The starting design was a 75-residue minibinder with an N-terminal helix and several β-strands, and it had no well-defined resting place on its target, a DUF4232 domain-containing protein from Micromonosporaceae. Every structure here was computed rather than measured, and each effect on binding is a judgement drawn from the modelled interface.

Target sequence: MGLLLLTACARPDQPGATQPTPGRTASVSAVPSEDVTEAACPPGGLKVTAERGDAAAGYREMSLFLANCGPVTVTVNGRPDIVVLGKDRDVQDIAVVASVHYNPSPHPIVLKPGTRTSAVMSWRNTYDDISKPPVVGVYLSVAATPGVPRQLVKPPSSLDLGSTGRLEVSAWL

Starting binder: SEERRRRLMLEYIREKFGDSINEDGIEELYDYEFDLENYQGRKITVVAKFLFEHGGKSYLLAETSNESLIVLKLN

Each design was made from the best one so far, the incumbent, and compared with it. Edited residues always belong to the binder.

The first design combined Arg5→Lys and Leu8→Gln in the first helix, and was predicted to be harmful. Lysine keeps the positive charge of arginine, while glutamine puts a polar amide in place of a hydrophobic side chain. Neither this design nor its parent could be placed reliably on the target, so no contact explains the decline and neither edit can be singled out. The starting design remained the incumbent.

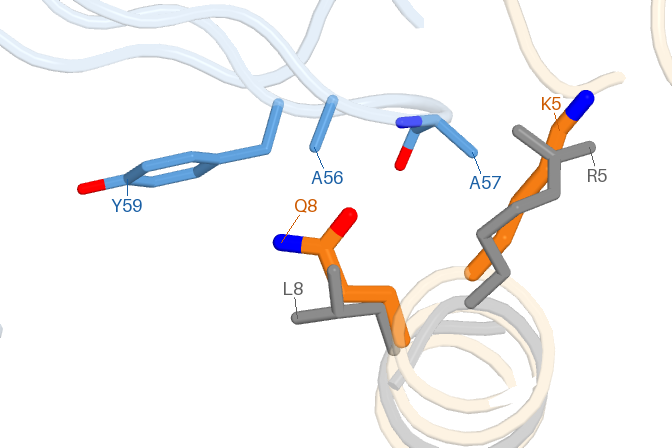
Leu8→Gln and Arg5→Lys near target Ala56, Ala57 and Tyr59, with the old binder laid onto the new pose; in close-ups, old side chains are gray, new ones orange and target residues blue. These views use one predicted model apiece and draw its polar contacts as dashes; the text goes by what most predictions agree on, which may be fewer bonds.

Asn66→Tyr, in a binder loop, was predicted to be neutral. An aromatic ring offers much more surface to bury than a small amide, but it needs something to lie against, and the binder still found no settled position. The edit was not kept.

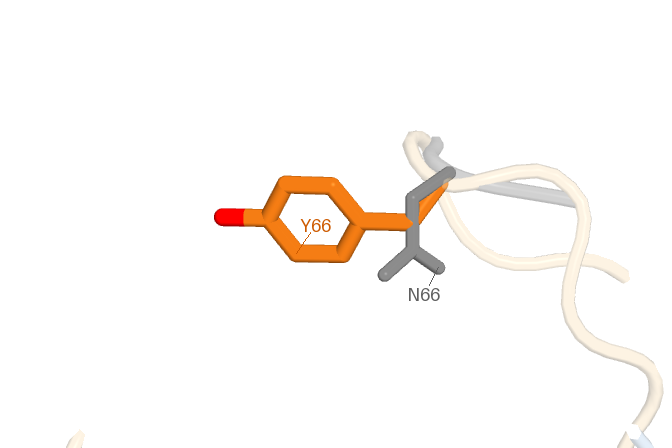
Asn66→Tyr, with no target residue close enough to be drawn.

Ile44→Met, in the second strand, was computed to make essentially no difference. It exchanged a branched hydrophobic side chain for a longer, more flexible one. With the docking uncertain both before and after, the result said little about what this position needs, and the incumbent stood.

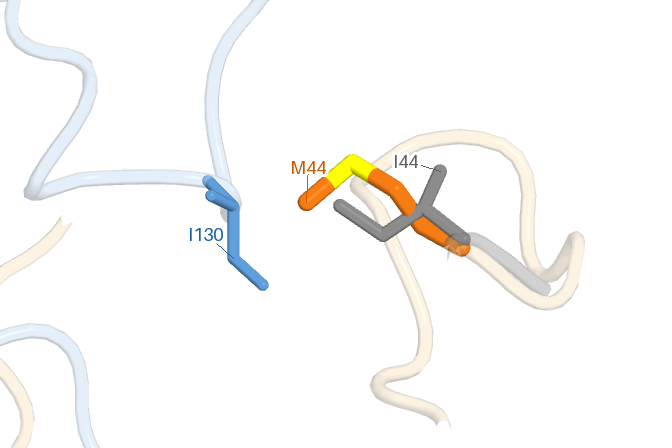
Ile44→Met near target Ile130, with the old binder laid onto the new pose.

Met9→Pro in the first helix, together with Asn66→Thr in the loop, was computed to be unfavorable. Proline lacks the backbone NH that a helix uses for hydrogen bonding, so it may have disturbed the fold. That is an inference from general chemistry, since there was again no reliable pose and the two edits were not separated. Both were dropped.

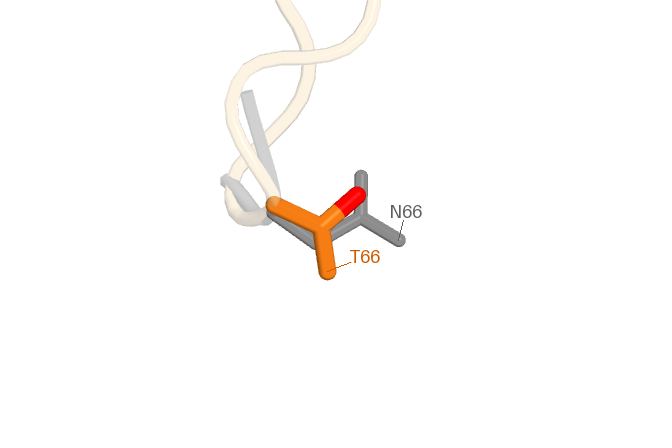
Asn66→Thr, with the old binder laid onto the new pose and no target residue close enough to be drawn.

The next design paired Tyr12→Glu in the first helix with Glu37→Leu in the first strand, and was predicted to bind far more tightly. The binder now took up a defined position. Its Glu12 lay against target Arg124 and Thr126, forming a salt bridge with the arginine and a hydrogen bond with the threonine. A carboxylate suits this spot because it can complement a positive charge and accept a hydrogen bond from a neighboring hydroxyl, whereas tyrosine has no charge to offer.

Leu37 made no consistent contact with the target. Glu12 is therefore the more obvious explanation, but Leu37 could have acted through the binder's own structure, and neither edit was tested alone. Both were carried forward in the new incumbent.

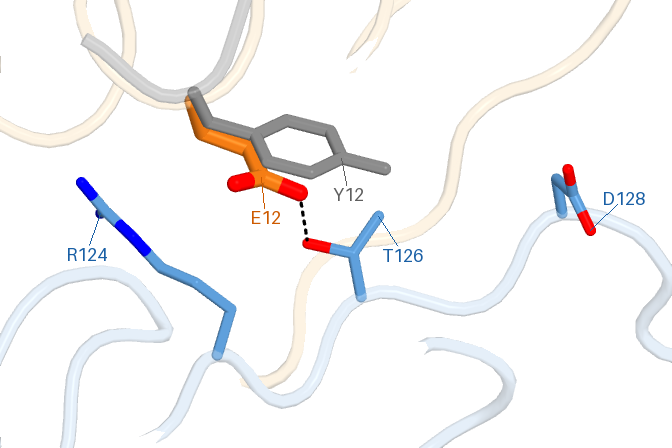
Tyr12→Glu with target Arg124, Thr126 and Asp128.

Ile70→Thr, in the fourth strand, was predicted to weaken binding. The isoleucine had only grazed target Tyr127 and Ile130, and the threonine made a hydrogen bond to the backbone of Tyr127. However, the pose shifted. Binder Val71 lost its backbone pairing with Tyr127, and binder Glu67 lost its hydrogen bond to the backbone of target Ala57. The new bond apparently did not make up for those losses, which shows why an edit has to be judged across the whole interface. Ile70 stayed.

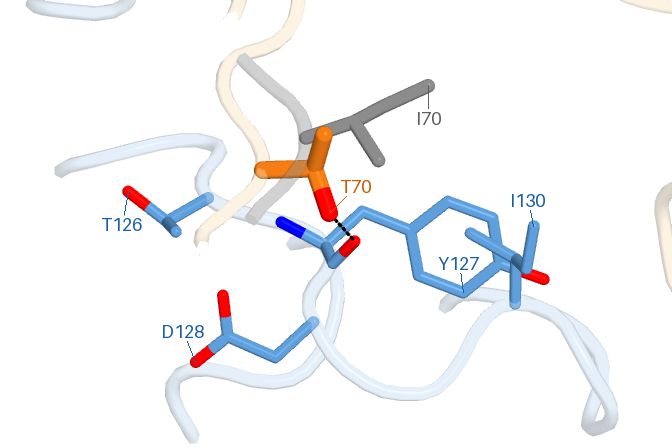
Ile70→Thr with target Thr126, Tyr127, Asp128 and Ile130.

Leu69→Val, one position earlier in that strand, was predicted to strengthen binding greatly. Leucine had rested against target Ala57, Gly58 and Thr126, while its backbone bonded to Asn125 and paired with the backbone of Tyr127. Valine gave up Ala57 and Gly58 but kept Thr126, and it paired backbone to backbone with both Asn125 and Tyr127, as neighboring strands do in a sheet.

The pose moved as well, bringing binder Ser68 against target Tyr127. There were apparent costs: binder Glu15 came close to the like-charged target Glu168, and binder Lys16, Asn66 and Glu67 lost contacts with target Asp128, Arg60 and Ala57, respectively. A plausible reading is that valine, which is compact and favors strand geometry, let the two backbones align well enough to outweigh all this. The design became the incumbent.

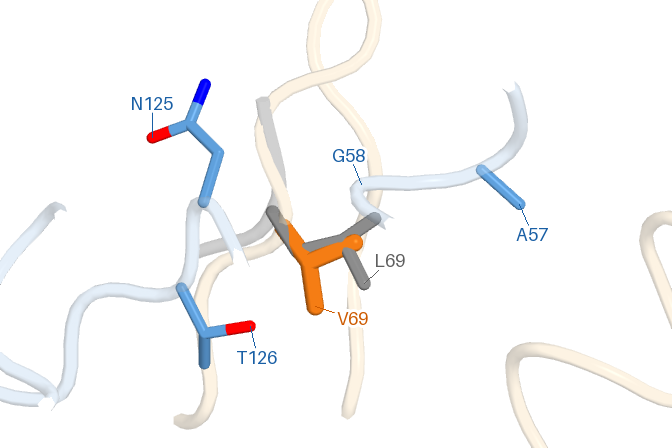
Leu69→Val with target Ala57, Gly58, Asn125 and Thr126.

Glu63→Val, in the third strand, was computed to be strongly unfavorable. The glutamate had merely brushed target Ala57, and the valine had no lasting contact, so the larger changes lay elsewhere. Binder Met9 left Ala57, Ser68 left target Tyr127, and the backbone pairing of Val69 with target Asn125 gave way to a different hydrogen bond. Binder Lys16 and Glu67 regained their contacts with Asp128 and Ala57, evidently without compensating. Glu63 may help to hold the binder's contacting parts in position, and it was retained.

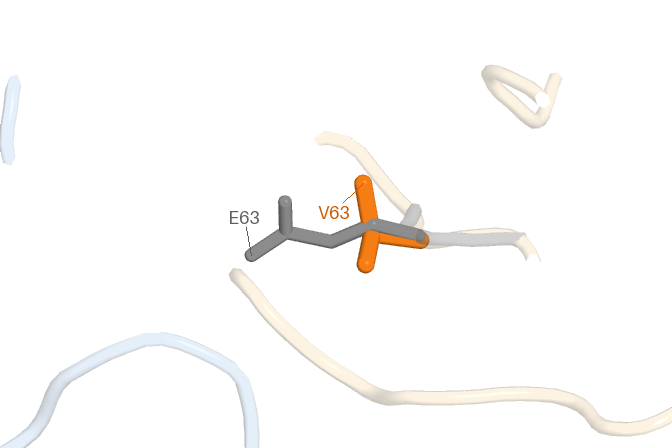
Glu63→Val, with the old binder laid onto the new pose and no target residue close enough to be drawn.

A design carrying Arg5→Phe in the first helix and Val69→Ser in the fourth strand was predicted to bind much more weakly. Phenylalanine leaned on target Ala57 just as arginine had. Serine preserved the backbone pairing and the Thr126 contact, and even added a hydrogen bond to the backbone of Ala57. Elsewhere, binder Leu8 lost touch with Ala57 and Ile70 with target Ile130, although binder Asn38 reached Ile130. Loosened hydrophobic contact may be the cause, and serine supports a strand less well than valine, but the blame cannot be divided between the edits. Neither was kept.

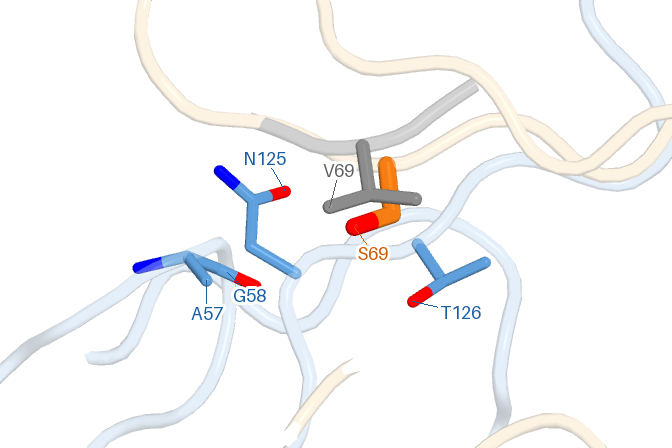
Val69→Ser with target Ala57, Gly58, Asn125 and Thr126.

Tyr39→Gln, in the loop after the first strand, was predicted to be very harmful. The tyrosine had paired its backbone with that of target Ile130 and lain along target Ser131, Lys132, Pro133 and Pro134. With glutamine, the binder as a whole no longer docked convincingly. Aromatic rings stack well against proline rings, and a flexible amide offers no comparable face, so the tyrosine probably served as an anchor on this target loop. The incumbent was unchanged.

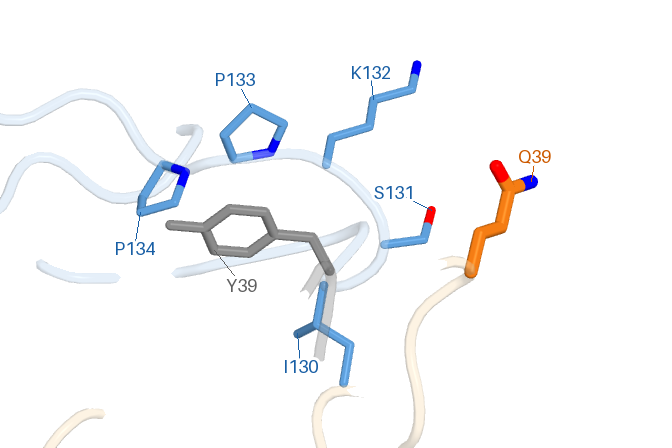
Tyr39→Gln beside target Ile130, Ser131, Lys132, Pro133 and Pro134, with the variant laid onto the earlier design's pose.

Leu8→Thr, in the first helix, was predicted to weaken binding sharply. Leucine had nestled against target Ala56, Ala57 and Tyr59, with a hydrogen bond from its backbone to Arg124. Threonine kept most of this but no longer reached Ala56, and the pose shifted. The shift separated binder Glu15 from target Glu168, yet removing that like-charge pair did not rescue the design. This nonpolar patch seems to prefer leucine to a shorter, more polar residue that is also less at home in a helix. Leu8 was retained.

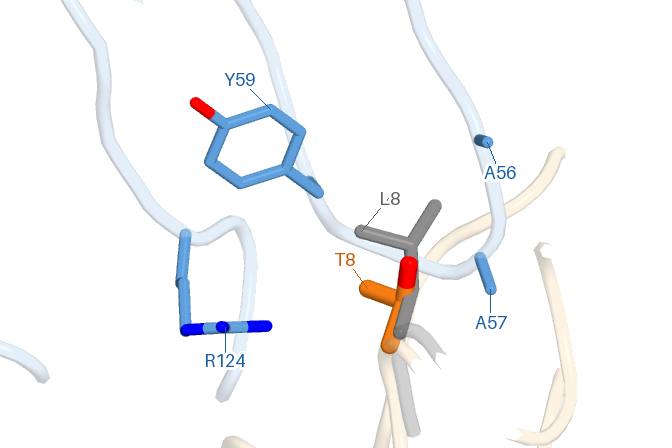
Leu8→Thr with target Ala56, Ala57, Tyr59 and Arg124.

Ile44→Val, in the second strand, was predicted to be helpful. Isoleucine had made only glancing contact with target Ile130, whereas valine sat properly against it. Removing a carbon while keeping the branched, strand-friendly shape may have let the two surfaces fit more closely. Methionine had made no difference here, but it was tried before the binder had a defined pose, so it is a poor comparison. The valine design became the incumbent.

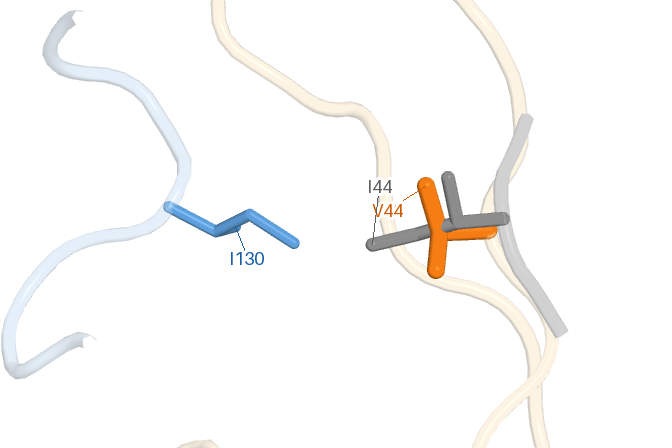
Ile44→Val with target Ile130.

Arg5→Asn in the helix and Tyr39→Arg in the loop were together computed to be highly unfavorable. In the incumbent, Arg5 touched target Ala57 and Tyr39 covered the stretch from Ile130 to Pro134; after the edits, no dependable pose remained. This echoed the glutamine result and fits a need for a ring at position 39, though Asn5 may also have contributed. Both edits were discarded.

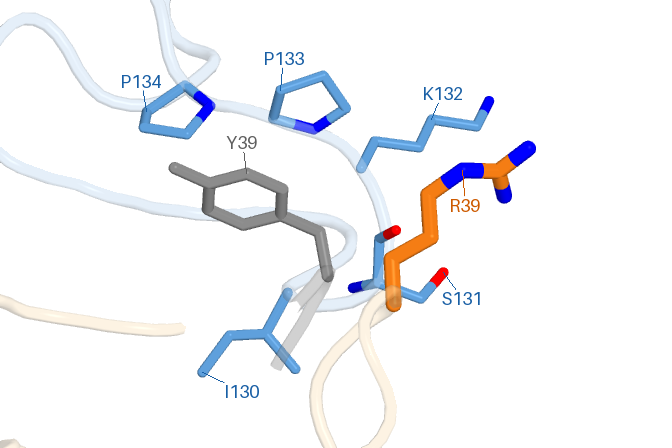
Tyr39→Arg beside target Ile130, Ser131, Lys132, Pro133 and Pro134, with the variant laid onto the earlier design's pose.

Met9→Ile in the helix, combined with Tyr39→Phe, was predicted to bind far more weakly. Isoleucine still touched target Ala57, and phenylalanine reproduced both the backbone pairing with Ile130 and the contacts from Ser131 to Pro134. The contacts therefore do not explain the drop. The missing tyrosine hydroxyl could matter, as could a β-branched residue in the helix. The ring was compatible with a defined pose, but phenylalanine was not shown to be a safe substitute, and the incumbent stood.

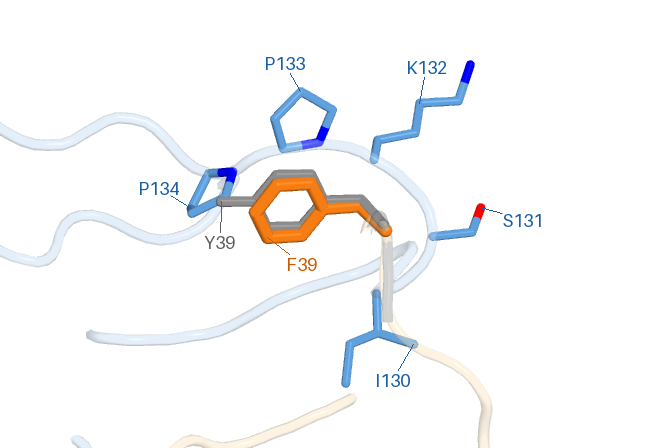
Tyr39→Phe with target Ile130, Ser131, Lys132, Pro133 and Pro134.

Ser68→Met, in the fourth strand, was computed to be unfavorable. Serine had hydrogen-bonded to target Asn125 while touching Tyr127. Methionine touched both but lost the hydrogen bond, and the pose shifted. Binder Lys16 met target Asp128, and the backbones of Glu67 and Val69 made new bonds to Asn125, but Val69 lost its backbone-to-backbone pairing there. Binder Glu11 also lost its bond to target His101, and Ile70 came away from Ile130. A small hydroxyl side chain appears to suit this position better than a long nonpolar one, and Ser68 stayed.

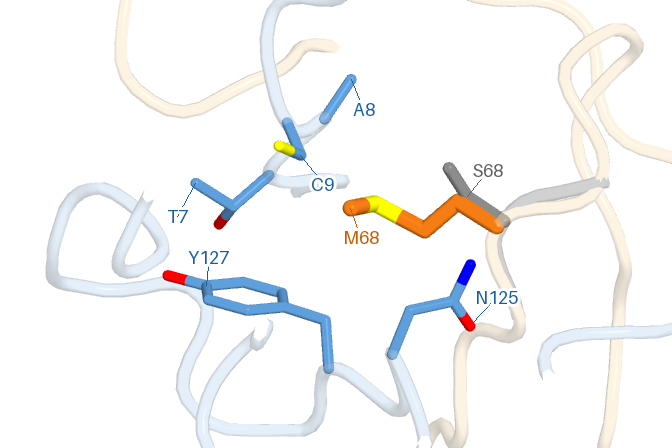
Ser68→Met with target Asn125, Tyr127, Thr7, Ala8 and Cys9, the old binder laid onto the new pose.

Glu11→Arg, in the first helix, was predicted to be very harmful. Glutamate had formed a hydrogen bond with target His101 and a salt bridge with Arg124. Arginine still bonded to His101 and lay against it, but it placed a positive charge beside Arg124. Turning an attraction into a repulsion is the likely cause, and the edit was rejected.

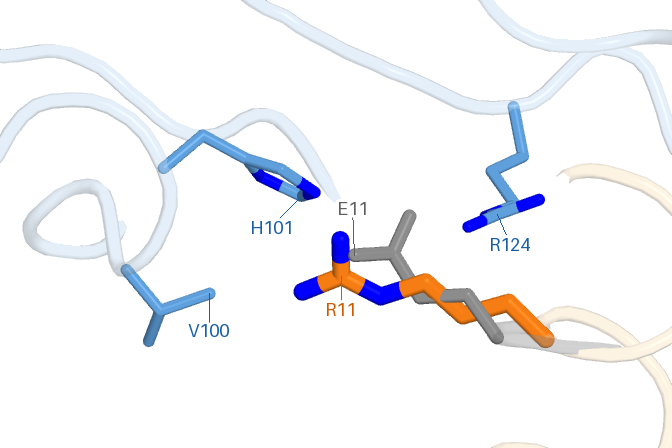
Glu11→Arg with target Val100, His101 and Arg124.

The best design overall was thus the one carrying Tyr12→Glu, Glu37→Leu, Leu69→Val and Ile44→Val. It had a confidently modelled interface and was predicted to bind far more tightly than the starting design.

Final binder: SEERRRRLMLEEIREKFGDSINEDGIEELYDYEFDLLNYQGRKVTVVAKFLFEHGGKSYLLAETSNESVIVLKLN

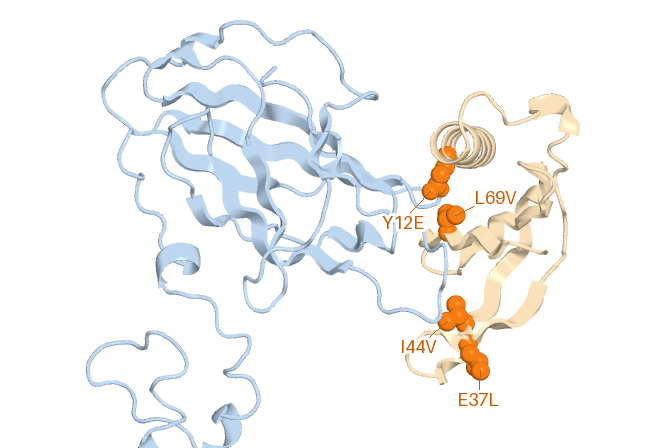
The whole final complex, with the target pale blue, the binder pale orange and the side chains that differ from the start as orange spheres.

For this target, the predictions favor an acidic helix face around target Arg124. Binder Glu11 and Glu15 formed salt bridges with it and hydrogen bonds with His101, while Glu12 lay against it and bonded to Thr126. Basic residues found partners to either side, binder Arg4 with target Asp54 and Lys16 with Asp128. On the same helix, position 8 favors leucine for the patch of target Ala56, Ala57 and Tyr59, with Arg5 and Met9 also touching Ala57.

They also favor a strand that pairs with the backbone of target Asn125 and Tyr127, here through Val69 and Val71. Position 69 did best with compact valine, position 68 with a small hydrogen-bonding serine and position 70 with hydrophobic isoleucine. Binder Glu67 tied this strand to target Ala57, Gly58 and Arg60. Target Ile130 was surrounded by binder Leu36, Asn38, Val44 and Ile70, with valine preferred to isoleucine at 44, and the proline-rich stretch beyond it was best met by tyrosine at position 39.

The predictions argue against a positive charge at 11, a non-aromatic residue at 39, threonine at 8 or 70, and a bulky nonpolar side chain at 68. They also counsel care with residues such as Glu63, which hardly met the target but whose replacement disturbed contacts elsewhere. An added hydrogen bond was no advantage when it came at the expense of strand pairing or hydrophobic fit.